Researcher: The target is subunit IIA of the PTS lactose/cellobiose transporter from Bombilactobacillus bombi.

Its sequence is: MNDKLVSIAMNIILHAGDARKLISEAGDNIANLQLNKAEKKLQSAHESILLAHKAQTNLLQKEANGENIPYSILFNHAQDTLMATTTEFNCTKQLIKLVKTFIKNKQEEDIK

The starting design, a 70-residue minibinder, is: MSDKDVKLLIKLAKKVLKETLDQIDELFEKKLPYYTGEEDRKIFYKRYRRVVFRVIKSVFKVVVVLLRQA

Computed backbone of the complex, before any changes:
């Protein structure tokens, strides 16, 4: 169990790390007003986030079926990393919406 | 850039910050009881602060870009 728990934790960290890199690149795209590139990067980041969630879902299903899952500092930190990555993902999505809203409002004002 | 445009940009930025920081606080509140050792709490607080700082930095960067665009 401990070796399997460590493997699951490392897979979560791996997939969250891949997502964080893509989220960072999406942020750079937004800063250059390359919103289509940013959205593409966020879609790929979302896929990595889903893989991280799948890694822990299998473990949580075993716990629900009565298997004892020992406490692990590494696994807890892996879950925190995934939560932080998901938060950064959501923030970056909201920043794309902010830019679109601002540009749309400015275009409508210029026409009037 | 008009005063109206600046006010809109500030309003939008405040909304993103509020919603994201509220989510971070919710996650922090849920996870804090799982960190009972002093050293593990320091690591958790470092992670919390890093996420907050990255969010603030990201919002500020976008605001600056839009201000320069106008």

Where does it sit?

Modeller: Its two helices lie along a mostly helical site. The target offers a polar end around H77 and D80, a hydrophobic stretch from C91 to F102, and an acidic D28 alongside. Every structure here, and every gain, loss or tie, is computed rather than measured.

Researcher: Binder K61 forms a salt bridge with target D28 and rests against A31. Give me a call on K61R: keep, cut, or indifferent?

Modeller: Keep; predicted binding improves, and this variant becomes the reference, the design that new replacements are built on and judged against. Arginine retains the bridge, although the contact with target A31 goes, as does binder V62's with target I30. Its broad charged group may pair better with the carboxylate.

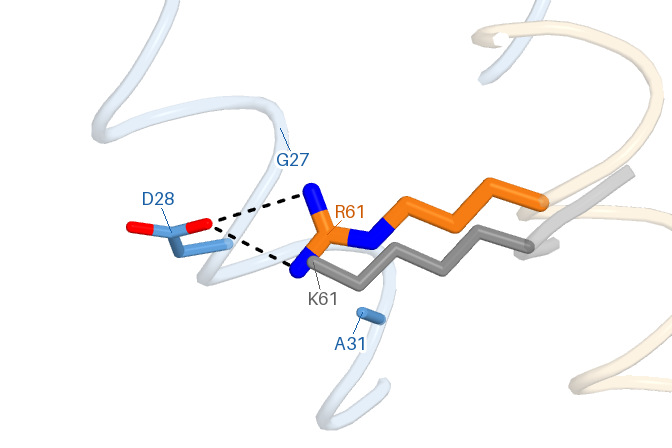
K61R beside target G27, D28 and A31, with the old side chain gray, the new one orange and target residues blue. Here and below, any dashes link polar atoms that lie close in one sampled model; the discussion ignores those that don't recur across predictions.

Researcher: Binder Q23 hydrogen-bonds to target N90. Which way does Q23E shift affinity?

Modeller: Neither way; predicted affinity is about unchanged, so the reference stays. Glutamate keeps that bond and touches target T87. It forms no salt bridge, which may be why the charge adds little.

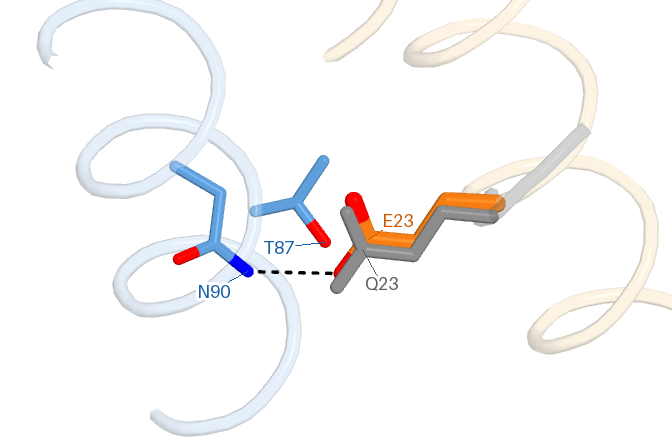
Q23E with target T87 and N90.

Researcher: Binder V59 touches target L95, R61 pairs with target D28, and Q69 meets target L33. What would you expect from V59E/R61N/Q69R?

Modeller: Expect much weaker binding. Asparagine loses the salt bridge, while the other replacements put charges against the same two leucines. Either the lost pairing or the cost of stripping water from those charges could be responsible.

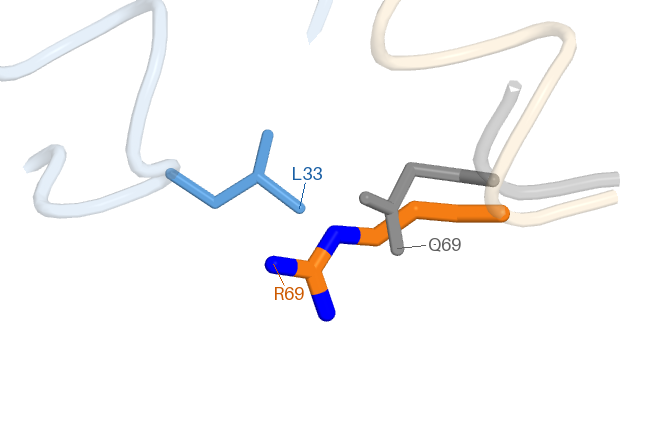
Q69R with target L33.

Researcher: Binder L27 lies against target M83, F44 grazes target D80, and V65 contacts target A31 and L33. Good or bad for binding: L27D/F44N/V65Y?

Modeller: Very bad, by prediction. The binder cannot be placed reliably, so there are no new contacts to interpret. Making two hydrophobic residues polar and enlarging a third may disrupt the fit.

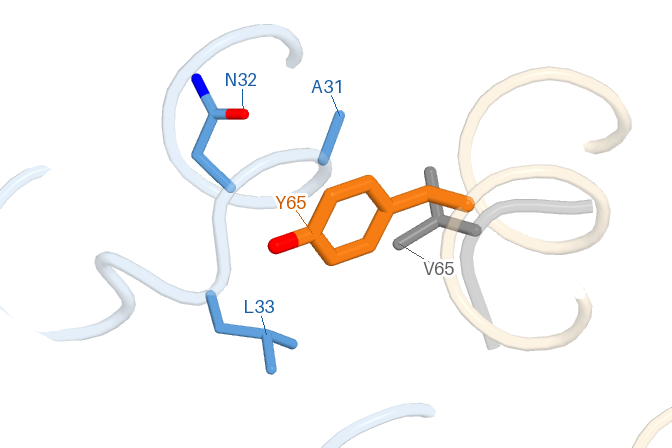
V65Y with target A31, N32 and L33.

Researcher: Binder D5 touches target F102, F28 has no lasting partner, and Y35 hydrogen-bonds to target D80 and the N76 backbone. Keep, cut, or indifferent on D5N/F28L/Y35F?

Modeller: Indifferent; computed binding is flat, and the reference stands. N5 still touches target F102, L28 stays unengaged, and F35 loses the tyrosine's contacts. Those hydrogen bonds seem dispensable here, unless the other replacements compensate.

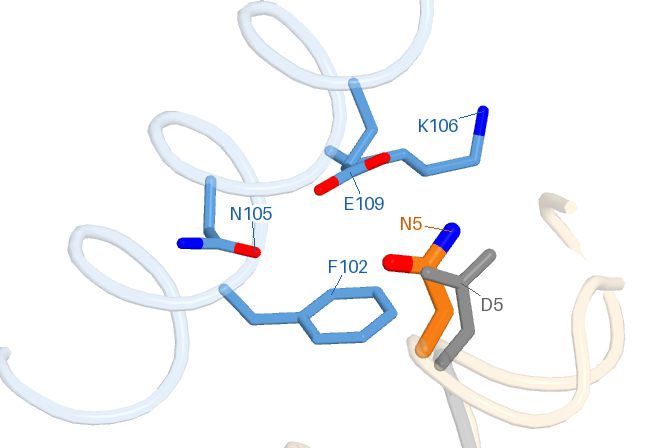
D5N with target F102, N105, K106 and E109.

Researcher: Binder L8 sits against target F102 and N105, Q23 bonds to target N90, and F44 brushes target D80. Predict the direction for L8P/Q23H/F44Y.

Modeller: Downward; modelled affinity drops. None of the new residues holds a target contact, and binder Y35 loses its bond to the target N76 backbone. Proline is a plausible culprit, since it removes leucine's packing and tends to disturb helices.

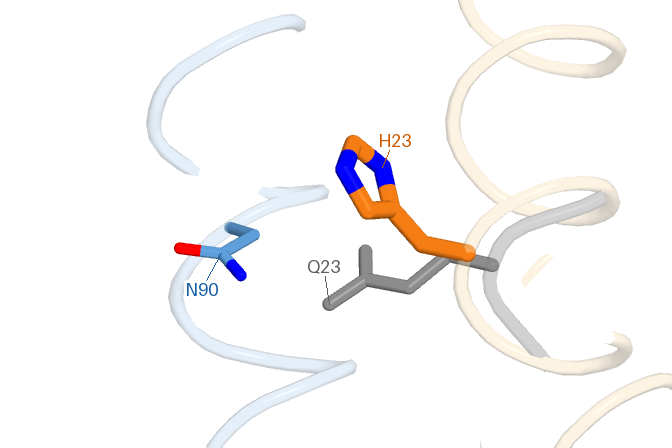
Q23H with target N90.

Researcher: Binder T20 touches target C91, F28 has no regular contact, and K31 bonds to target Q79 and pairs with D80. What should T20N/F28Y/K31R do?

Modeller: Expect stronger binding; this becomes the reference. N20 keeps target C91 and adds a hydrogen bond to Q94, while Y28 remains unengaged. R31 keeps the salt bridge and trades the Q79 bond for packing against target D80 and M83. Binder Y35 and D40 also gain bonds to target H77. A closer fit at the polar end may help, but no single replacement can take the credit.

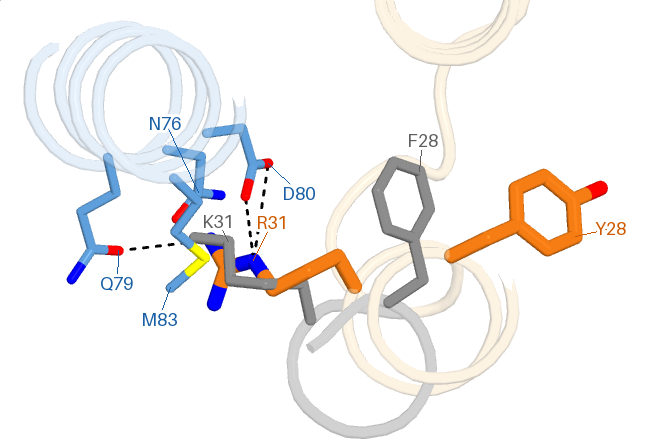
K31R and F28Y with target N76, Q79, D80 and M83.

Researcher: Binder A13 just reaches target L98, N20 contacts target C91 and Q94, and I43 leans on target H77. Is A13F/N20L/I43L good or bad?

Modeller: Bad, with a large predicted loss. L20 cannot hydrogen-bond to target Q94, F13 gains nothing for its bulk, and L43 keeps its partner. Binder V16 shifts from target Q94 and L95 to L98, suggesting that the added bulk displaces the first helix.

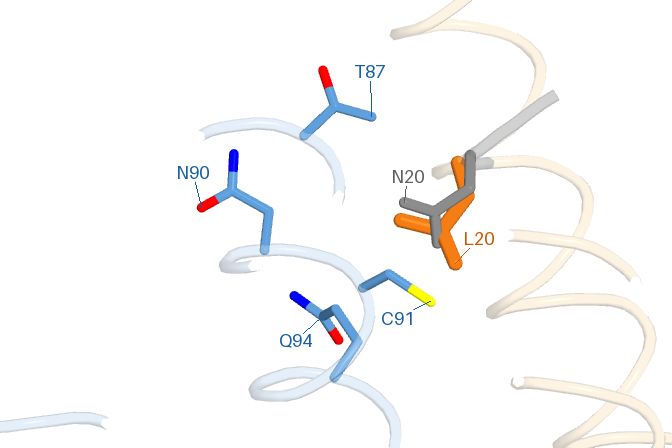
N20L with target T87, N90, C91 and Q94.

Researcher: Binder M1 and L8 touch target F102, with L8 also on N105, and R31 engages target D80 and M83. Your call on M1Y/L8M/R31E?

Modeller: Cut; predicted binding worsens sharply. Y1 adds target K106 and M8 keeps both partners, but E31 retains only target M83. Reversing the charge beside target D80 removes a salt bridge and probably introduces repulsion.

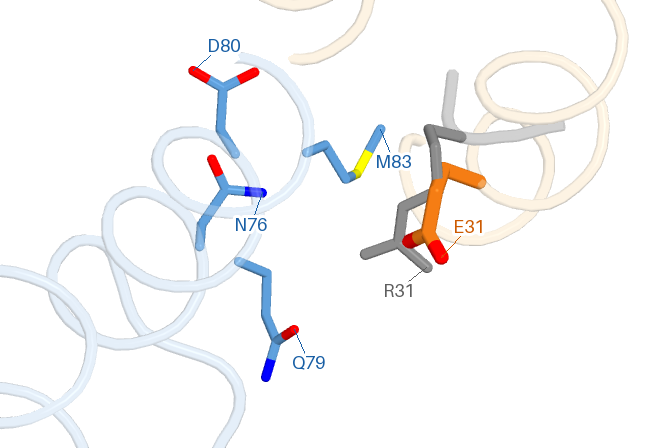
R31E with target N76, Q79, D80 and M83.

Researcher: Binder L9 meets target F102, V16 rests on target Q94 and L95, and V59 skims target C91 and L95. Where does L9F/V16A/V59L send affinity?

Modeller: Steeply downward, in the prediction. F9 adds target L98 and L59 settles against L95, but A16 loses L95 and scarcely reaches Q94. Extra bulk elsewhere apparently cannot replace the valine's packing, and may itself crowd the interface.

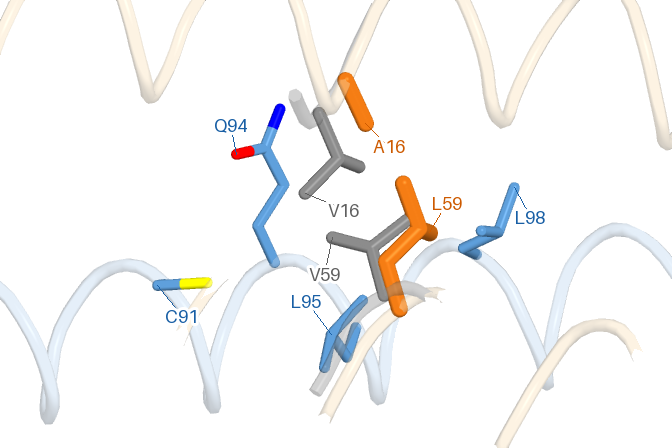
V16A and V59L with target C91, Q94, L95 and L98.

Researcher: Take binder L9 and V16 again, with those same partners, plus N20, which touches target C91 and bonds to Q94. What do you expect of L9V/V16I/N20I?

Modeller: Expect far weaker binding. V9 keeps target F102, I16 adds L98, and I20 touches N90 and C91 without the Q94 bond. Binder D40 also loses its bond to target H77. These contacts don't readily explain so large a loss.

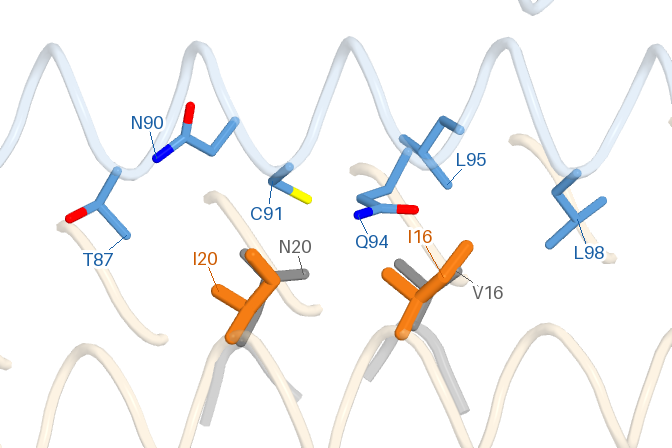
V16I and N20I with target T87, N90, C91, Q94, L95 and L98.

Researcher: Binder Y34 grazes target N76, I43 lies on target H77, and S58 brushes target L95. Good or bad: Y34Q/I43A/S58A?

Modeller: Neither, as modelled, so the reference is retained. Q34 bonds to target N76 through its own backbone, A43 loses contact, and A58 remains marginal. Binder D40 switches its bond from target H77 to Y71. This end seems able to rearrange at little cost.

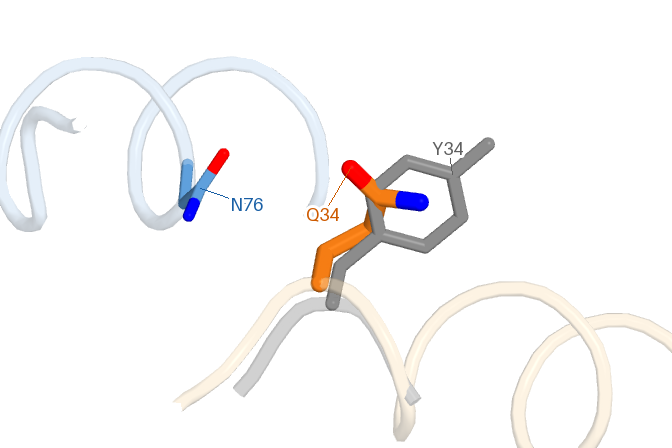
Y34Q with target N76.

Researcher: Binder L8 contacts target F102 and N105, R31 holds target D80 and M83, and A70 has no stable partner. Keep, cut, or indifferent on L8V/R31V/A70D?

Modeller: Cut; computed binding worsens. V8 hardly reaches its partners, V31 keeps only target M83, and D70 stays free. Binder Y35 also loses contacts with target H77 and D80. Shorter reach and the missing salt bridge are both plausible causes.

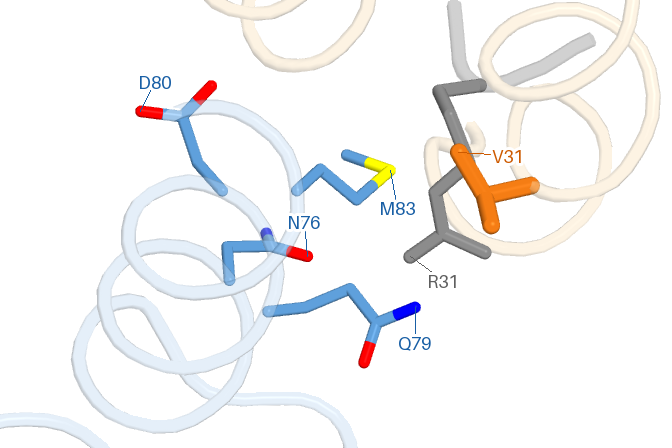
R31V with target N76, Q79, D80 and M83.

Researcher: Binder D5 touches target F102 and pairs with K106, and Y34 grazes target N76. Binder R47 bonds to target H77 and lies against D80 and A84. Predict the direction for D5S/Y34K/R47M.

Modeller: Upward; predicted affinity rises, making this the reference. S5 gives up the salt bridge but hydrogen-bonds to target E109, as does binder S2. K34's backbone bonds to target N76, M47 nestles against target H77, D80 and T81, and binder T36 engages target Y71. Removing an acid near E109 may help, as may methionine's flexible packing, though their shares can't be separated.

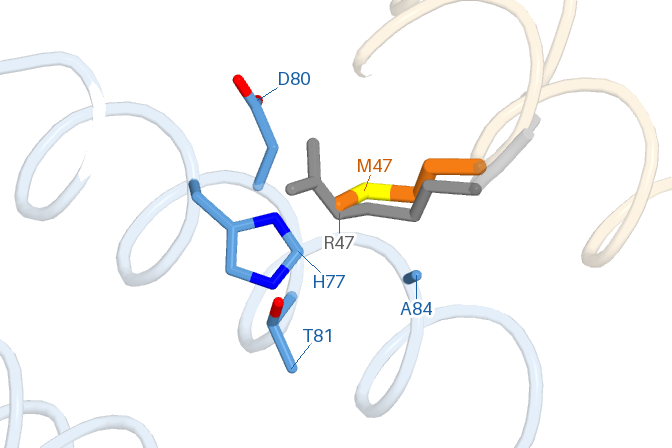
R47M with target H77, D80, T81 and A84.

Researcher: Binder L9 touches target F102, R31 bonds to target Q79 and D80, and D40 bonds to target Y71 and touches I73. What would L9Q/R31Q/D40Y bring?

Modeller: Expect much weaker binding. Q31 touches target D80 without a salt bridge, and Y40 keeps only I73. Q9 puts a polar group against target L98 and F102, while nearby binder S5 loses its contacts. Both ends of the interface probably suffer.

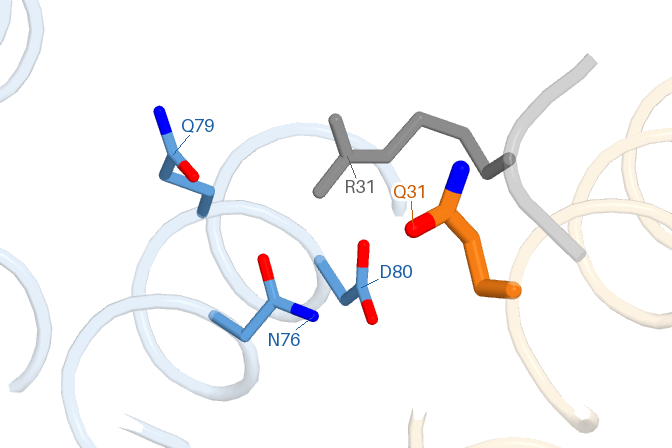
R31Q with target N76, Q79 and D80.

Researcher: Binder N20 sits on target C91 and hydrogen-bonds to Q94. Good or bad for binding: N20T?

Modeller: Neither; predicted binding holds, and the reference keeps asparagine. Threonine touches target C91 but loses the bond, which therefore seems worth little. That hints that the earlier T20N/F28Y/K31R gain came from its other replacements.

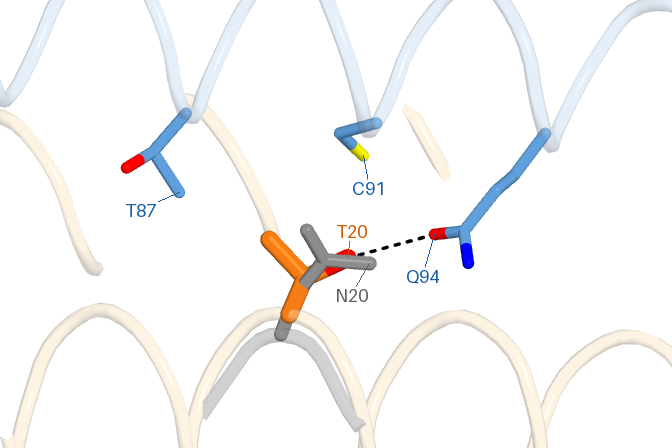
N20T with target T87, C91 and Q94.

Researcher: Binder E19 only brushes target Q94. What is your call on E19D?

Modeller: Indifferent; modelled binding is flat, and the reference stays. The shorter aspartate keeps the charge and loses a contact that probably contributes little.

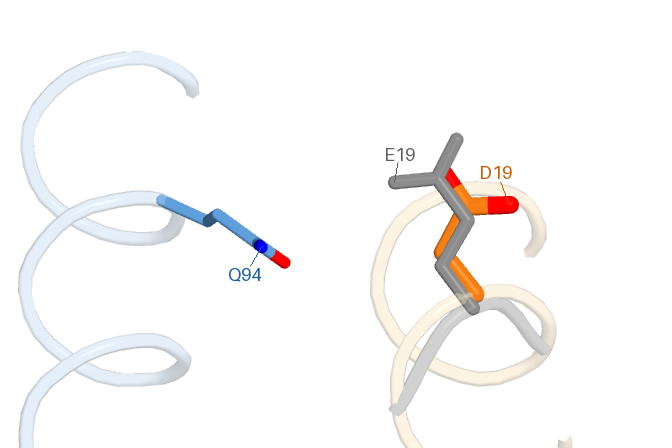
E19D with target Q94.

Researcher: Binder R31 bonds to target Q79 and D80, I43 touches target I73, and V51 rests on target A84. Which way does R31Y/I43T/V51H move affinity?

Modeller: Downward, by a large predicted margin. Y31 lies against target Q79 and M83 with no salt bridge, and T43 loses contact. H51 still touches target A84 and bonds to its backbone. That bond apparently cannot offset the losses, and the ring may be too bulky there.

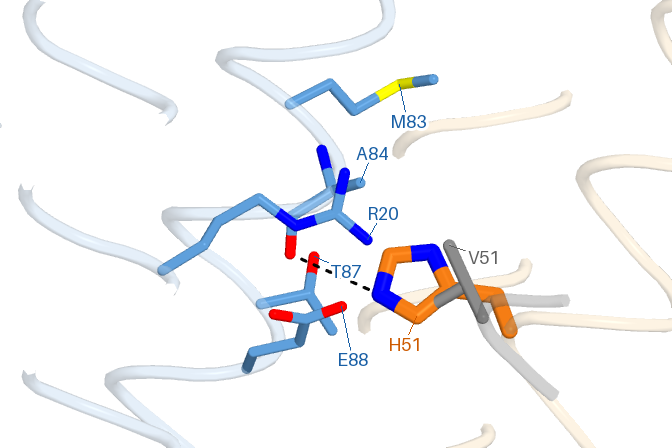
V51H with target R20, M83, A84, T87 and E88.

Researcher: Which design comes out best overall?

Modeller: The one carrying K61R, T20N/F28Y/K31R and D5S/Y34K/R47M. It is predicted to bind far better than the start, with a confidently modelled interface.

Its sequence is: MSDKSVKLLIKLAKKVLKENLDQIDELYEKRLPKYTGEEDRKIFYKMYRRVVFRVIKSVFRVVVVLLRQA

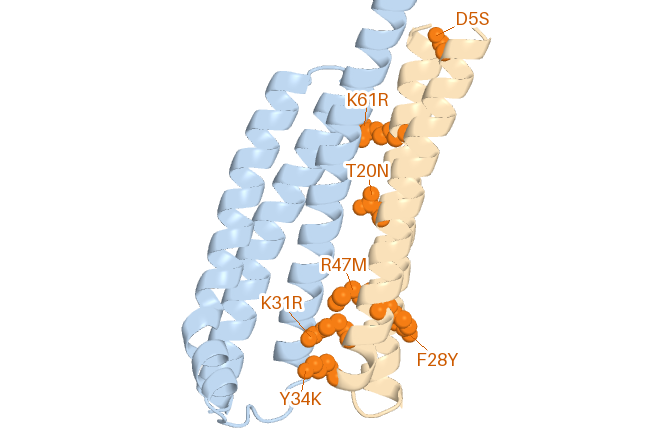
The final complex, with the target pale blue, the binder pale orange and side chains that differ from the start as orange spheres.

Researcher: What does this target want from a binder?

Modeller: The predictions favor arginine at binder positions 61 and 31, facing target D28 and D80. The benefit at 61 appears in isolation. Every variant that removes R31 fares worse, although each carries other replacements too.

Along the target's hydrophobic stretch, they favor keeping binder leucines 8, 9, 12 and 66 and valines 16, 55 and 62, though several of these are never varied. Binder V51 and V65 supply compact packing against target A84 and L33. Serine at binder 5, near target E109, and methionine at 47, near target T81, are favored as a set with lysine at 34. The hydrogen bonds from binder N20 and Y35 appear optional.

The predictions argue against an acid at binder 31, proline in the first helix, charged or polar groups against the target's leucines, and size changes where the packing already fits. Those warnings come from combined replacements, so each is an inference.